# Substitutions in an antibody Fv modelled against a clostridial Rho-domain protein

A single phenylalanine, set in a loop between two asparagines, was the only aromatic residue in the site considered here. Around it lay a largely polar stretch of loop and helix, with acidic, amide and methionine side chains. The target was a Rho termination factor N-terminal domain-containing protein from Clostridium, possibly represented by just one domain.

Target sequence: MIKLENMNVQKIVSTEEQAEKLVSLGFKIVEEKTENNDVENFNQEELMNMTMDQLKNICKDNNLEGYSKLGKDELINFIISNFRK

Starting Fv sequences: VH: DVQLQESGPSLVKPSQTLSLTCSVTGDSVSRLIWSWIRKFPGNRLEYMGYVSRTLPPEYNPSLKSRISITRDTSKNQYYLDLNSVTTEDTATYYCANLYYGYWGQGTLVTVSA VL: DIVLTQSPATLSVTPGNSVSLSCRASQSIEDHLHWYQQKSHESPRLLIKYTSKLMSGIPSRFRGRGRGTRFRLSINSVETEDFGMYFCQQDYTTPQTFGGGTKLEIK

Here is the predicted structure of the unmutated complex.
């Protein structure tokens, strides 16, 4: 995930291509503090607000397997564990 | 406690852009998914779309070419822009987080010549 | 889009009696069905998440059941404060959708 900002407006995108488009529109990539735990991962609260097809699309887009029969809570935990840093 | 408050015009002319603001207190606009929902005369509710920190906004396909939902982290606000309105867009507009059940009080917007 | 069909459109009841409201989904939404109450001049109030999980502060006389395409909200011993509109909502498939509502009114 790449975080960008222009003045007080923030955008987050998942690919460098999307980020490059926003940079061409005047957004700047935000550097984060160096920590053992990165803050750019999905958080549980955002995932809890998504539909099941959105959650499954996250898995599909990231080539994860073994998620198709998971319920929402299990699917969220599966996503979080596969994106932890 | 989390509170949401809609603000904006109550009357918009056809073909103009309807622009609304939701002010959020008690939580960060960057932490949750924040939505707009509208209620038409006759009590029909329509989910319009959301904005979040990590995902692109997602809009109801019925509104896709006309709707934009954005956020401003420094003001802890998020916004609805609905272009090219017609009288059929007359409704009460709510900002909300549907997962926790946080809703604003709603604001009636009338689209009339 | 998933269509949620609520029945009946209006339900008249004397306080103290029990009622049951239906919500039917046009395709399976597993247990991703949520219930709202909306009284006149108020915002919707979330009663139940995931078919049967009662939200904090909601009286235990409210109860939800169902799975797949058929869901019910029951209110045991209706109180005068319970009159108003009731909506079901799904967040299983995008876009999220609401039912047409059931009006609960005094008999």
């Amino acid at each position: 995930m790449i975080k960008l900002e222009n003045m007080n407006v923030q955008k987050i995108v998942s690919t460098e291509e999307q980020a490059e488009k926003l940079v061409s529109l005047g957004f700047k990539i935000v550097e984060e503090k160096t920590e053992n735990n990165d803050v750019e991962n999905f958080n549980q609260e955002e995932l809890m607000n998504m539909t099941m097809d959105q959650l499954k699309n996250i898995c599909k887009d990231n080539n994860l397997e073994g998620y198709s029969k998971l319920g929402k809570d299990e699917l969220i935990n599966f996503i979080i564990s596969n994106f932890r840093k | 406690d989390v509170q949401l408050q809609e603000s904006g015009p109550s009357l918009v002319k056809p073909s103009q852009t309807l622009s609304l603001t939701c002010s959020v207190t008690g939580d960060s606009v960057s932490r949750l998914i924040w939505s707009w929902i509208r209620k038409f005369p006759g009590n029909r509710l329509e989910y319009m779309g959301y904005v979040s920190r990590t995902l692109p906004p997602e809009y109801n396909p019925s509104l896709k070419s006309r709707i934009s939902i954005t956020r401003d982290t420094s003001k802890n606000q998020y916004y609805l822009d609905l272009n090219s309105v017609t009288t059929e867009d007359t409704a009460t507009y709510y900002c909300a987080n549907l997962y926790y059940g946080y809703w604003g009080q709603g604001t009636l917007v009338t689209v009339s010549a | 889009d998933i269509v949620l069909t609520q029945s009946p459109a209006t339900l008249s009841v004397t306080p103290g009696n029990s009622v049951s409201l239906s919500c039917r989904a046009s395709q399976s939404i597993e247990d991703h069905l949520h219930w709202y109450q909306q009284k006149s001049h108020e915002s919707p109030r979330l009663l139940i998440k995931y078919t049967s999980k009662l939200m904090s502060g909601i009286p235990s006389r409210f109860r939800g059941r169902g799975r797949g395409t058929r869901f019910r909200l029951s209110i045991n011993s209706v109180e005068t404060e319970d009159f108003g509109m009731y909506f079901c909502q799904q967040d299983y498939t995008t876009p999220q959708t609401f039912g047409g509502g059931t009006k609960l009114e005094i008999k």

All structures and binding changes described here were predicted by computation, and none was observed experimentally. Heavy-chain residues carry the prefix H:, light-chain residues L:, and target residues no prefix. Numbering is sequential along each chain and follows no antibody scheme. Each design was built on, and compared with, the best so far, called the reference. The first reference was the starting Fv, which could not be placed reliably on the target.

## Design 1: H:R31Y and L:T94H

H:R31Y replaced a positive charge in CDR-H1 with an aromatic ring, and L:T94H put an imidazole in CDR-L3. Neither original residue had a known partner. The pair came out behind in the prediction and was dropped. The binding position remained uncertain, and the loss could not be assigned to either substitution.

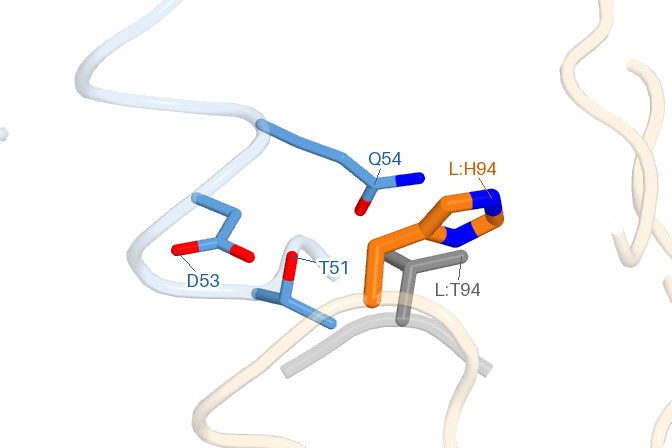
Close-up of L:T94H, with the old side chain in gray, the new one in orange and target residues T51, D53 and Q54 in blue. Each close-up shows one of several predicted models, with close polar atoms joined by dashes; the discussion ignores those that don't recur across predictions.

## Design 2: H:E58H

H:E58H removed an acid with no established contacts from CDR-H2. Predicted affinity stayed about level, and the reference was retained. The histidine did form a hydrogen bond with target Q54, but this brought no net advantage.

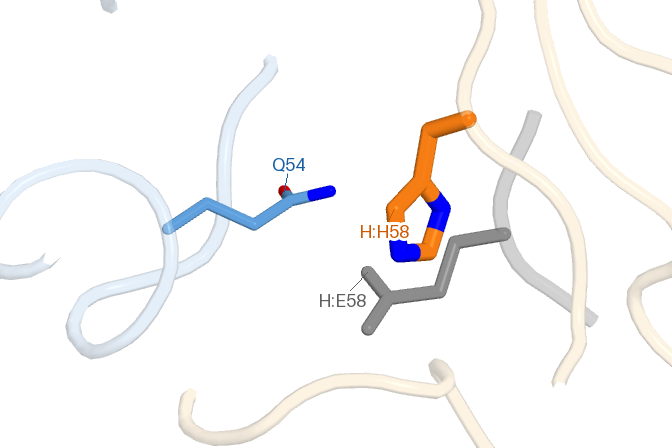
H:E58H shown with target Q54.

## Design 3: H:R53N and L:D91E

H:R53N exchanged a CDR-H2 arginine for a neutral amide, while L:D91E lengthened an acid in CDR-L3. What the old residues touched was unknown. Computed binding hardly moved, and neither substitution was kept. The model still offered no dependable arrangement of the complex.

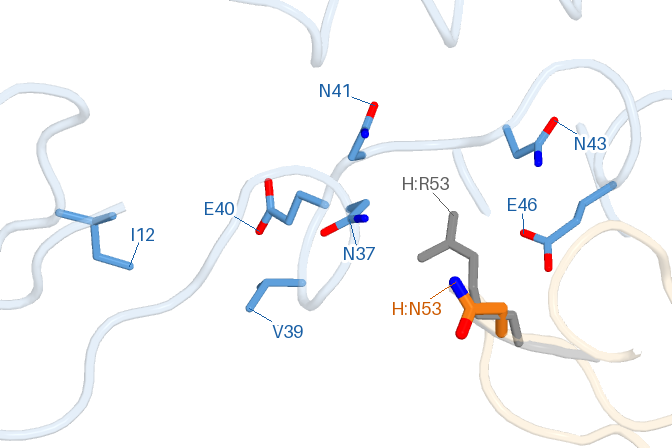
H:R53N with target residues including E40, N41, N43 and E46.

## Design 4: H:L32F

In CDR-H1, H:L32F enlarged a hydrophobic residue that had no defined partner. This design was predicted to bind about as well as the reference and was set aside. The added ring found no reliable contact.

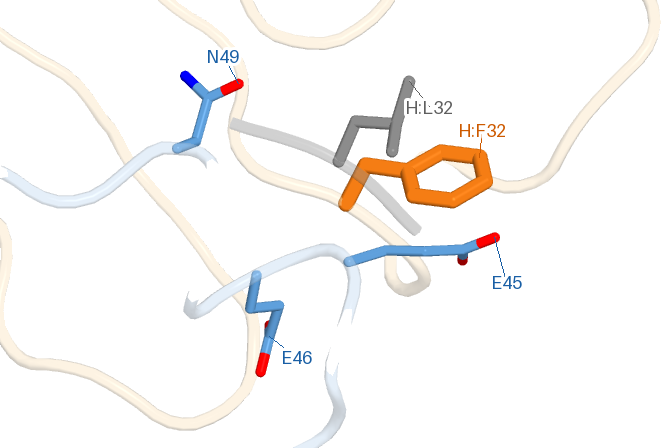
H:L32F alongside target E45, E46 and N49.

## Design 5: H:Y100H

H:Y100H gave CDR-H3 a smaller, more polar ring in place of a tyrosine whose contacts were undefined. The prediction was essentially unchanged, so the tyrosine stayed. With the Fv still unplaced, the tie said little about which ring suited the target.

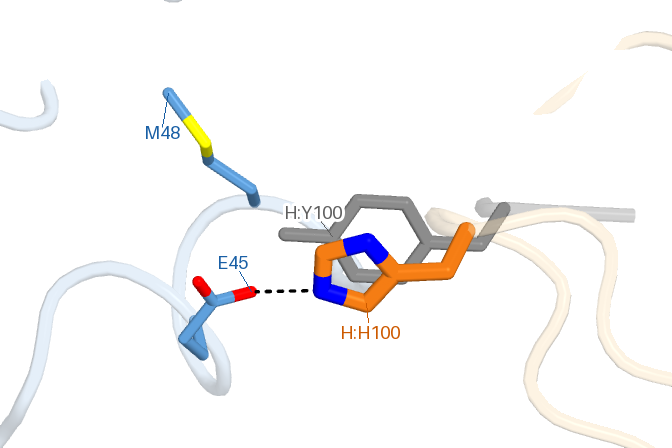
H:Y100H with target E45 and M48.

## Design 6: H:R31L and H:Y99R

H:R31L took an arginine out of CDR-H1, and H:Y99R introduced one into CDR-H3. Neither position had an assigned contact. Predicted affinity fell, and both substitutions were discarded. Although net charge was preserved, its location and the aromatic content of CDR-H3 both changed, and no trustworthy complex showed which mattered.

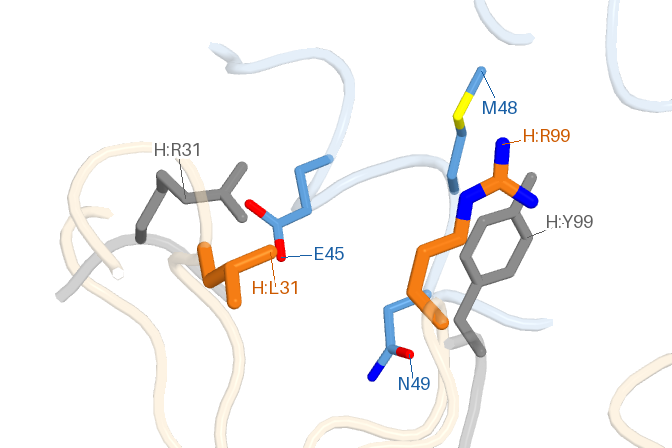
H:Y99R and H:R31L with target E45, M48 and N49.

## Design 7: L:D91F

L:D91F turned a small CDR-L3 acid, again without a known partner, into a bulky hydrophobe. The design drew level with the reference in the prediction and was not adopted. Even this sharp chemical change left the binding position unresolved.

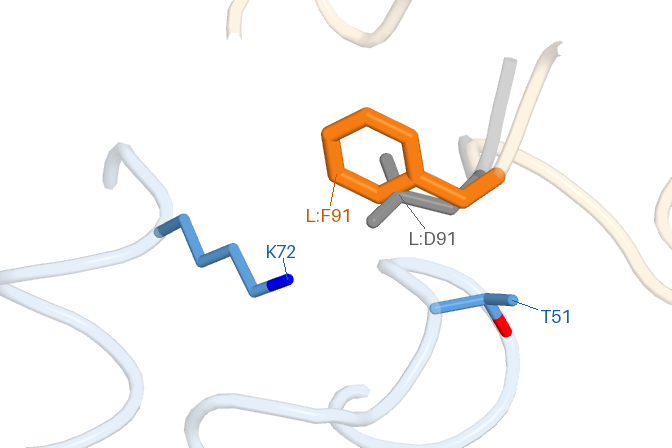
L:D91F shown with target T51 and K72.

## Design 8: H:L32F and H:S52G

H:L32F returned in combination with H:S52G, which removed a side chain from CDR-H2. No interactions had been established for the leucine or the serine. Computed binding was much the same, and the reference stood. As with the phenylalanine alone, no convincing interface appeared.

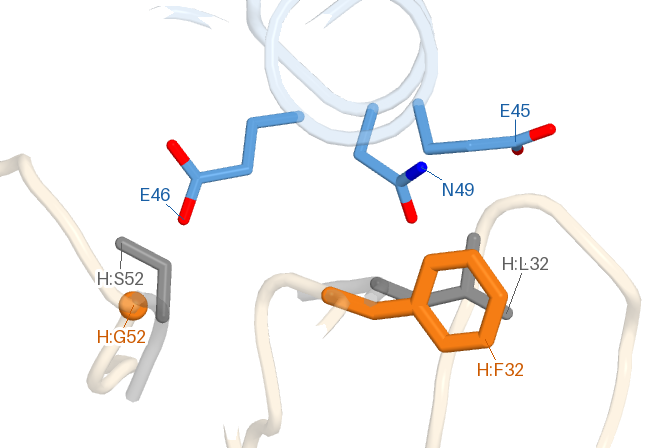
H:L32F and H:S52G with target E45, E46 and N49.

## Design 9: H:Y100F

H:Y100F deleted only the hydroxyl of the CDR-H3 tyrosine, whose partners remained unknown. The result was neither a better nor a poorer predicted binder, and it was not carried forward. Without a settled complex, the value of that hydroxyl could not be judged.

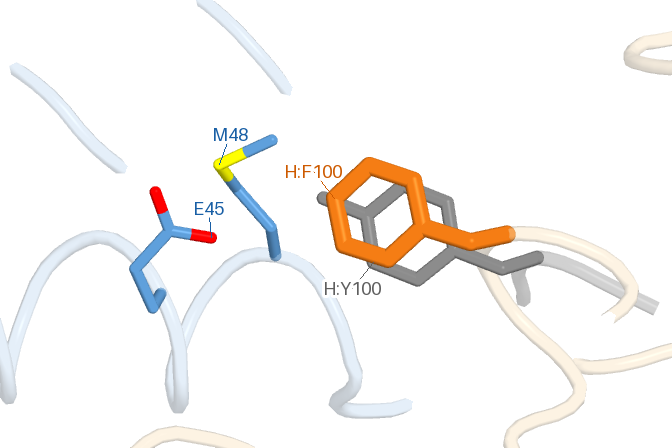
H:Y100F beside target E45 and M48.

## Design 10: H:Y50N and L:T94R

H:Y50N shrank a CDR-H2 tyrosine to an amide, and L:T94R added a long basic side chain to CDR-L3. Both replaced residues of undetermined contact. Predicted affinity held roughly steady, leaving the reference in place. Neither new residue could be assigned a partner.

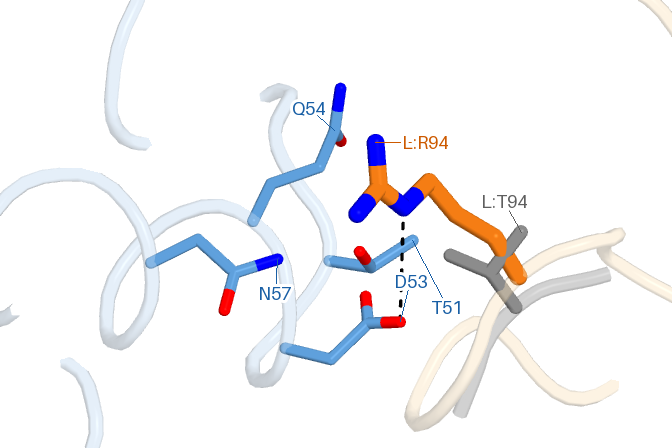
L:T94R with target T51, D53, Q54 and N57.

## Design 11: H:N97G

At the start of CDR-H3, H:N97G removed an asparagine with no identified target contact. The design was predicted to bind worse and was abandoned. Glycine may have loosened the loop or forfeited a useful amide, but the uncertain placement supported neither explanation directly.

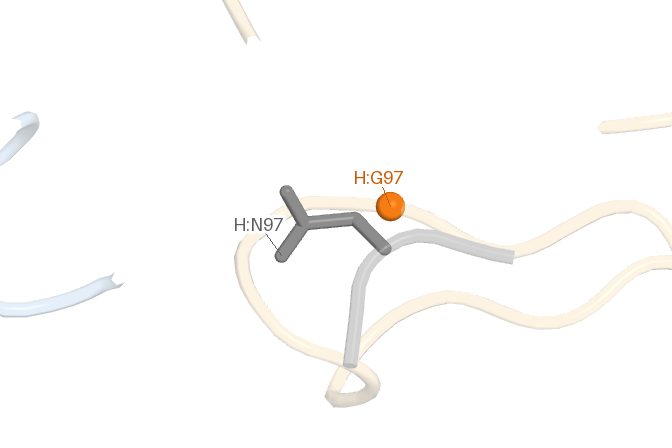
H:N97G, with the old binder laid onto the new pose and no target residue close enough to draw.

## Design 12: H:T54R and L:T51V

H:T54R placed a long, positive side chain in CDR-H2, and L:T51V swapped a hydroxyl for a methyl group in CDR-L2. Neither threonine had a known partner. The pair came out ahead in the prediction and became the new reference.

The Fv now had a defined position. H:R54 formed a salt bridge with target E46, hydrogen-bonded to the backbone of N41 and lay against F42 and E46. Arginine plausibly suited this spot because it could reach an acid and a backbone carbonyl while resting on an aromatic neighbour. L:V51 made no persistent target contact. The contacts thus pointed to the arginine, although the substitutions were not tested separately.

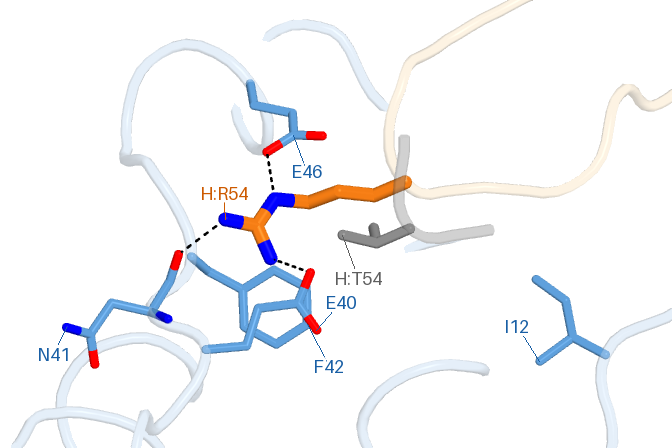
H:T54R with target residues including E40, N41, F42 and E46.

## Design 13: L:Y92K

L:Y92K replaced a CDR-L3 tyrosine that packed against target M52 and was hydrogen-bonded, backbone to backbone, with M52 and D53. Computed binding went down, and the tyrosine was retained. The Fv could no longer be placed with confidence. Lysine could in principle have made the same backbone bonds, which suggested that the ring's fit against methionine helped hold the loop in register.

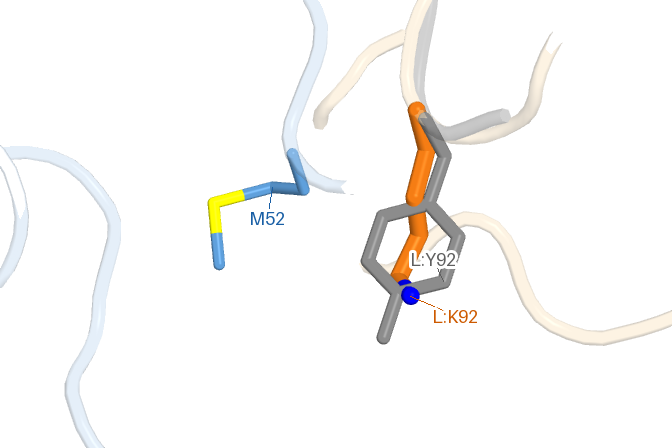
L:Y92K shown with target M52.

## Design 14: H:R54N and L:Y92H

H:R54N shortened and neutralised the CDR-H2 residue that engaged target N41, F42 and E46. L:Y92H put a smaller ring at the CDR-L3 position that met M52 and D53. This was a poorer predicted binder, and the reference was unchanged. The defined pose was again lost. Asparagine could not form the salt bridge, and histidine offered methionine less hydrophobic surface, so either or both may have been responsible.

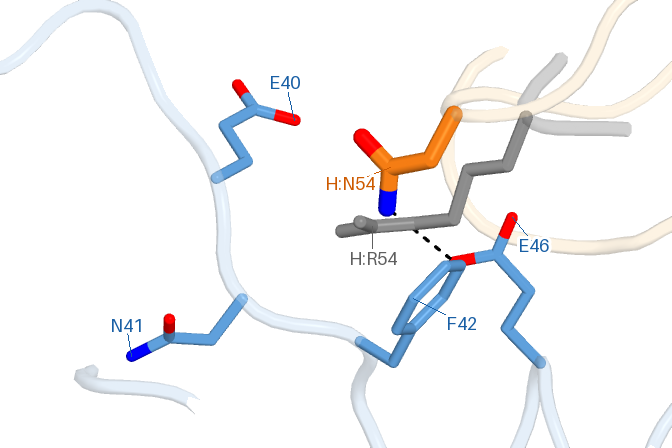
H:R54N with target E40, N41, F42 and E46.

## Design 15: H:R31Y

H:R31Y was now made alone, removing a CDR-H1 arginine that formed a salt bridge with target E45 in the reference. Predicted affinity rose sharply, and this design became the reference.

The tyrosine packed against N43, the pose shifted, and the backbone of H:I33 gained a hydrogen bond to N49. A flat ring may have let CDR-H1 seat more closely, outweighing the loss of the ion pair. The same substitution had come out behind in design 1, where it accompanied L:T94H and lacked H:T54R and L:T51V. Its benefit therefore appeared to depend on the surrounding sequence.

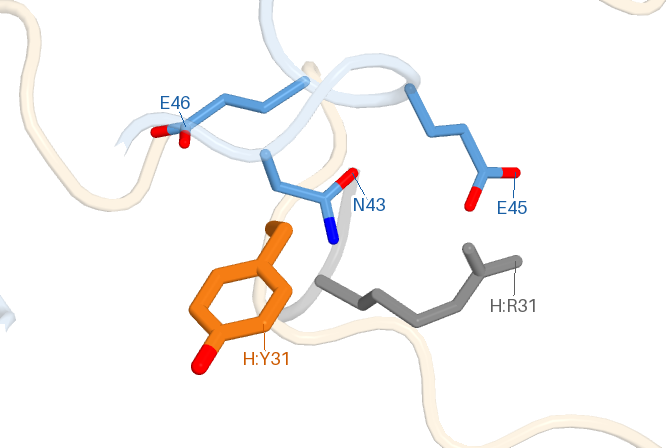
H:R31Y with target N43, E45 and E46.

## Design 16: L:P95I

L:P95I replaced a CDR-L3 proline that had no lasting contact with the target. The design was predicted to bind better and was adopted.

The isoleucine also lacked a steady contact, but other residues changed partners. H:R54 gained a hydrogen bond to the backbone of target E40, H:L55 packed against I58, and L:Y92 hydrogen-bonded to K56. Meanwhile, L:T93 lost its packing on D53, and L:T94 lost its packing on T51 and its backbone hydrogen bond to D53. The effect was probably indirect, with release of the proline's backbone constraint allowing the loop and the wider interface to readjust.

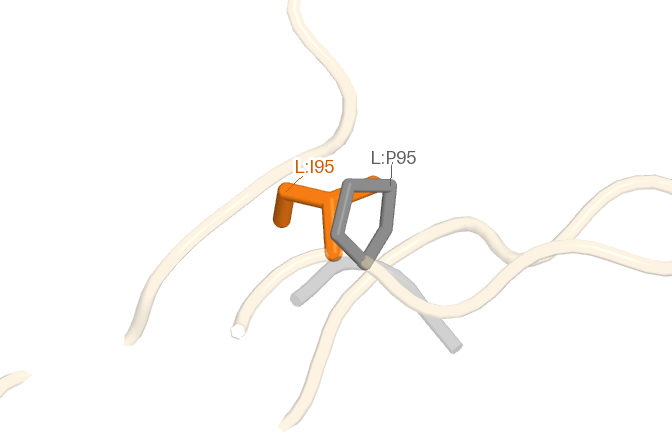
Close-up of L:P95I, with no target residue near enough to be drawn.

## The resulting Fv

Design 16 was the best overall, carrying H:R31Y, H:T54R, L:T51V and L:P95I. It was predicted to bind far better than the starting Fv, though its modelled interface was only moderately confident.

Final Fv sequences: VH: DVQLQESGPSLVKPSQTLSLTCSVTGDSVSYLIWSWIRKFPGNRLEYMGYVSRRLPPEYNPSLKSRISITRDTSKNQYYLDLNSVTTEDTATYYCANLYYGYWGQGTLVTVSA VL: DIVLTQSPATLSVTPGNSVSLSCRASQSIEDHLHWYQQKSHESPRLLIKYVSKLMSGIPSRFRGRGRGTRFRLSINSVETEDFGMYFCQQDYTTIQTFGGGTKLEIK

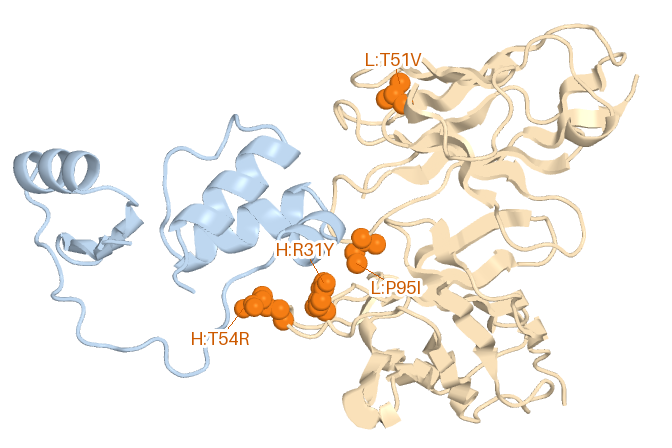
The whole final complex, with the target in pale blue, the binder in pale orange and side chains that differ from the start as orange spheres.

## What the predictions favoured at this target

At the acidic end of the site, the predictions favoured a long cationic side chain at H:54, reaching E46, F42 and the E40 backbone, with H:R53 also pairing with E46. Beside E45, by contrast, they preferred tyrosine to arginine at H:31 once the pose was established. H:Y31 finally lay against N43, E45 and E46 and, like H:Y100, hydrogen-bonded to E45.

In the centre, target N49 was held by hydrogen bonds from H:N97 and the H:I33 backbone, and by packing from H:L32, H:I33 and H:Y99. Hydrophobic or aromatic side chains met the methionines: H:Y99 at M48, and H:I33 and H:L55 at M50. H:L55 also reached I58, while H:Y50 hydrogen-bonded to Q54. Most of these roles were read from the final model and were not tested in that pose.

On the light chain, the predictions favoured tyrosine at L:92, for its packing on M52 and its hydrogen bond to K56, and isoleucine over proline at L:95. L:H32 and L:Y50 engaged K72, L:T94 met Q54, and L:Q96 met T51.

The changes to avoid, according to the predictions, were lysine at L:92, glycine at H:97 and the combination of H:R54N with L:Y92H. In the starting background, H:R31L with H:Y99R and H:R31Y with L:T94H were also disfavoured. Overall, the modelled site favoured positive charge near E46, tyrosines near E45 and M52, and hydrogen-bonding partners for N49.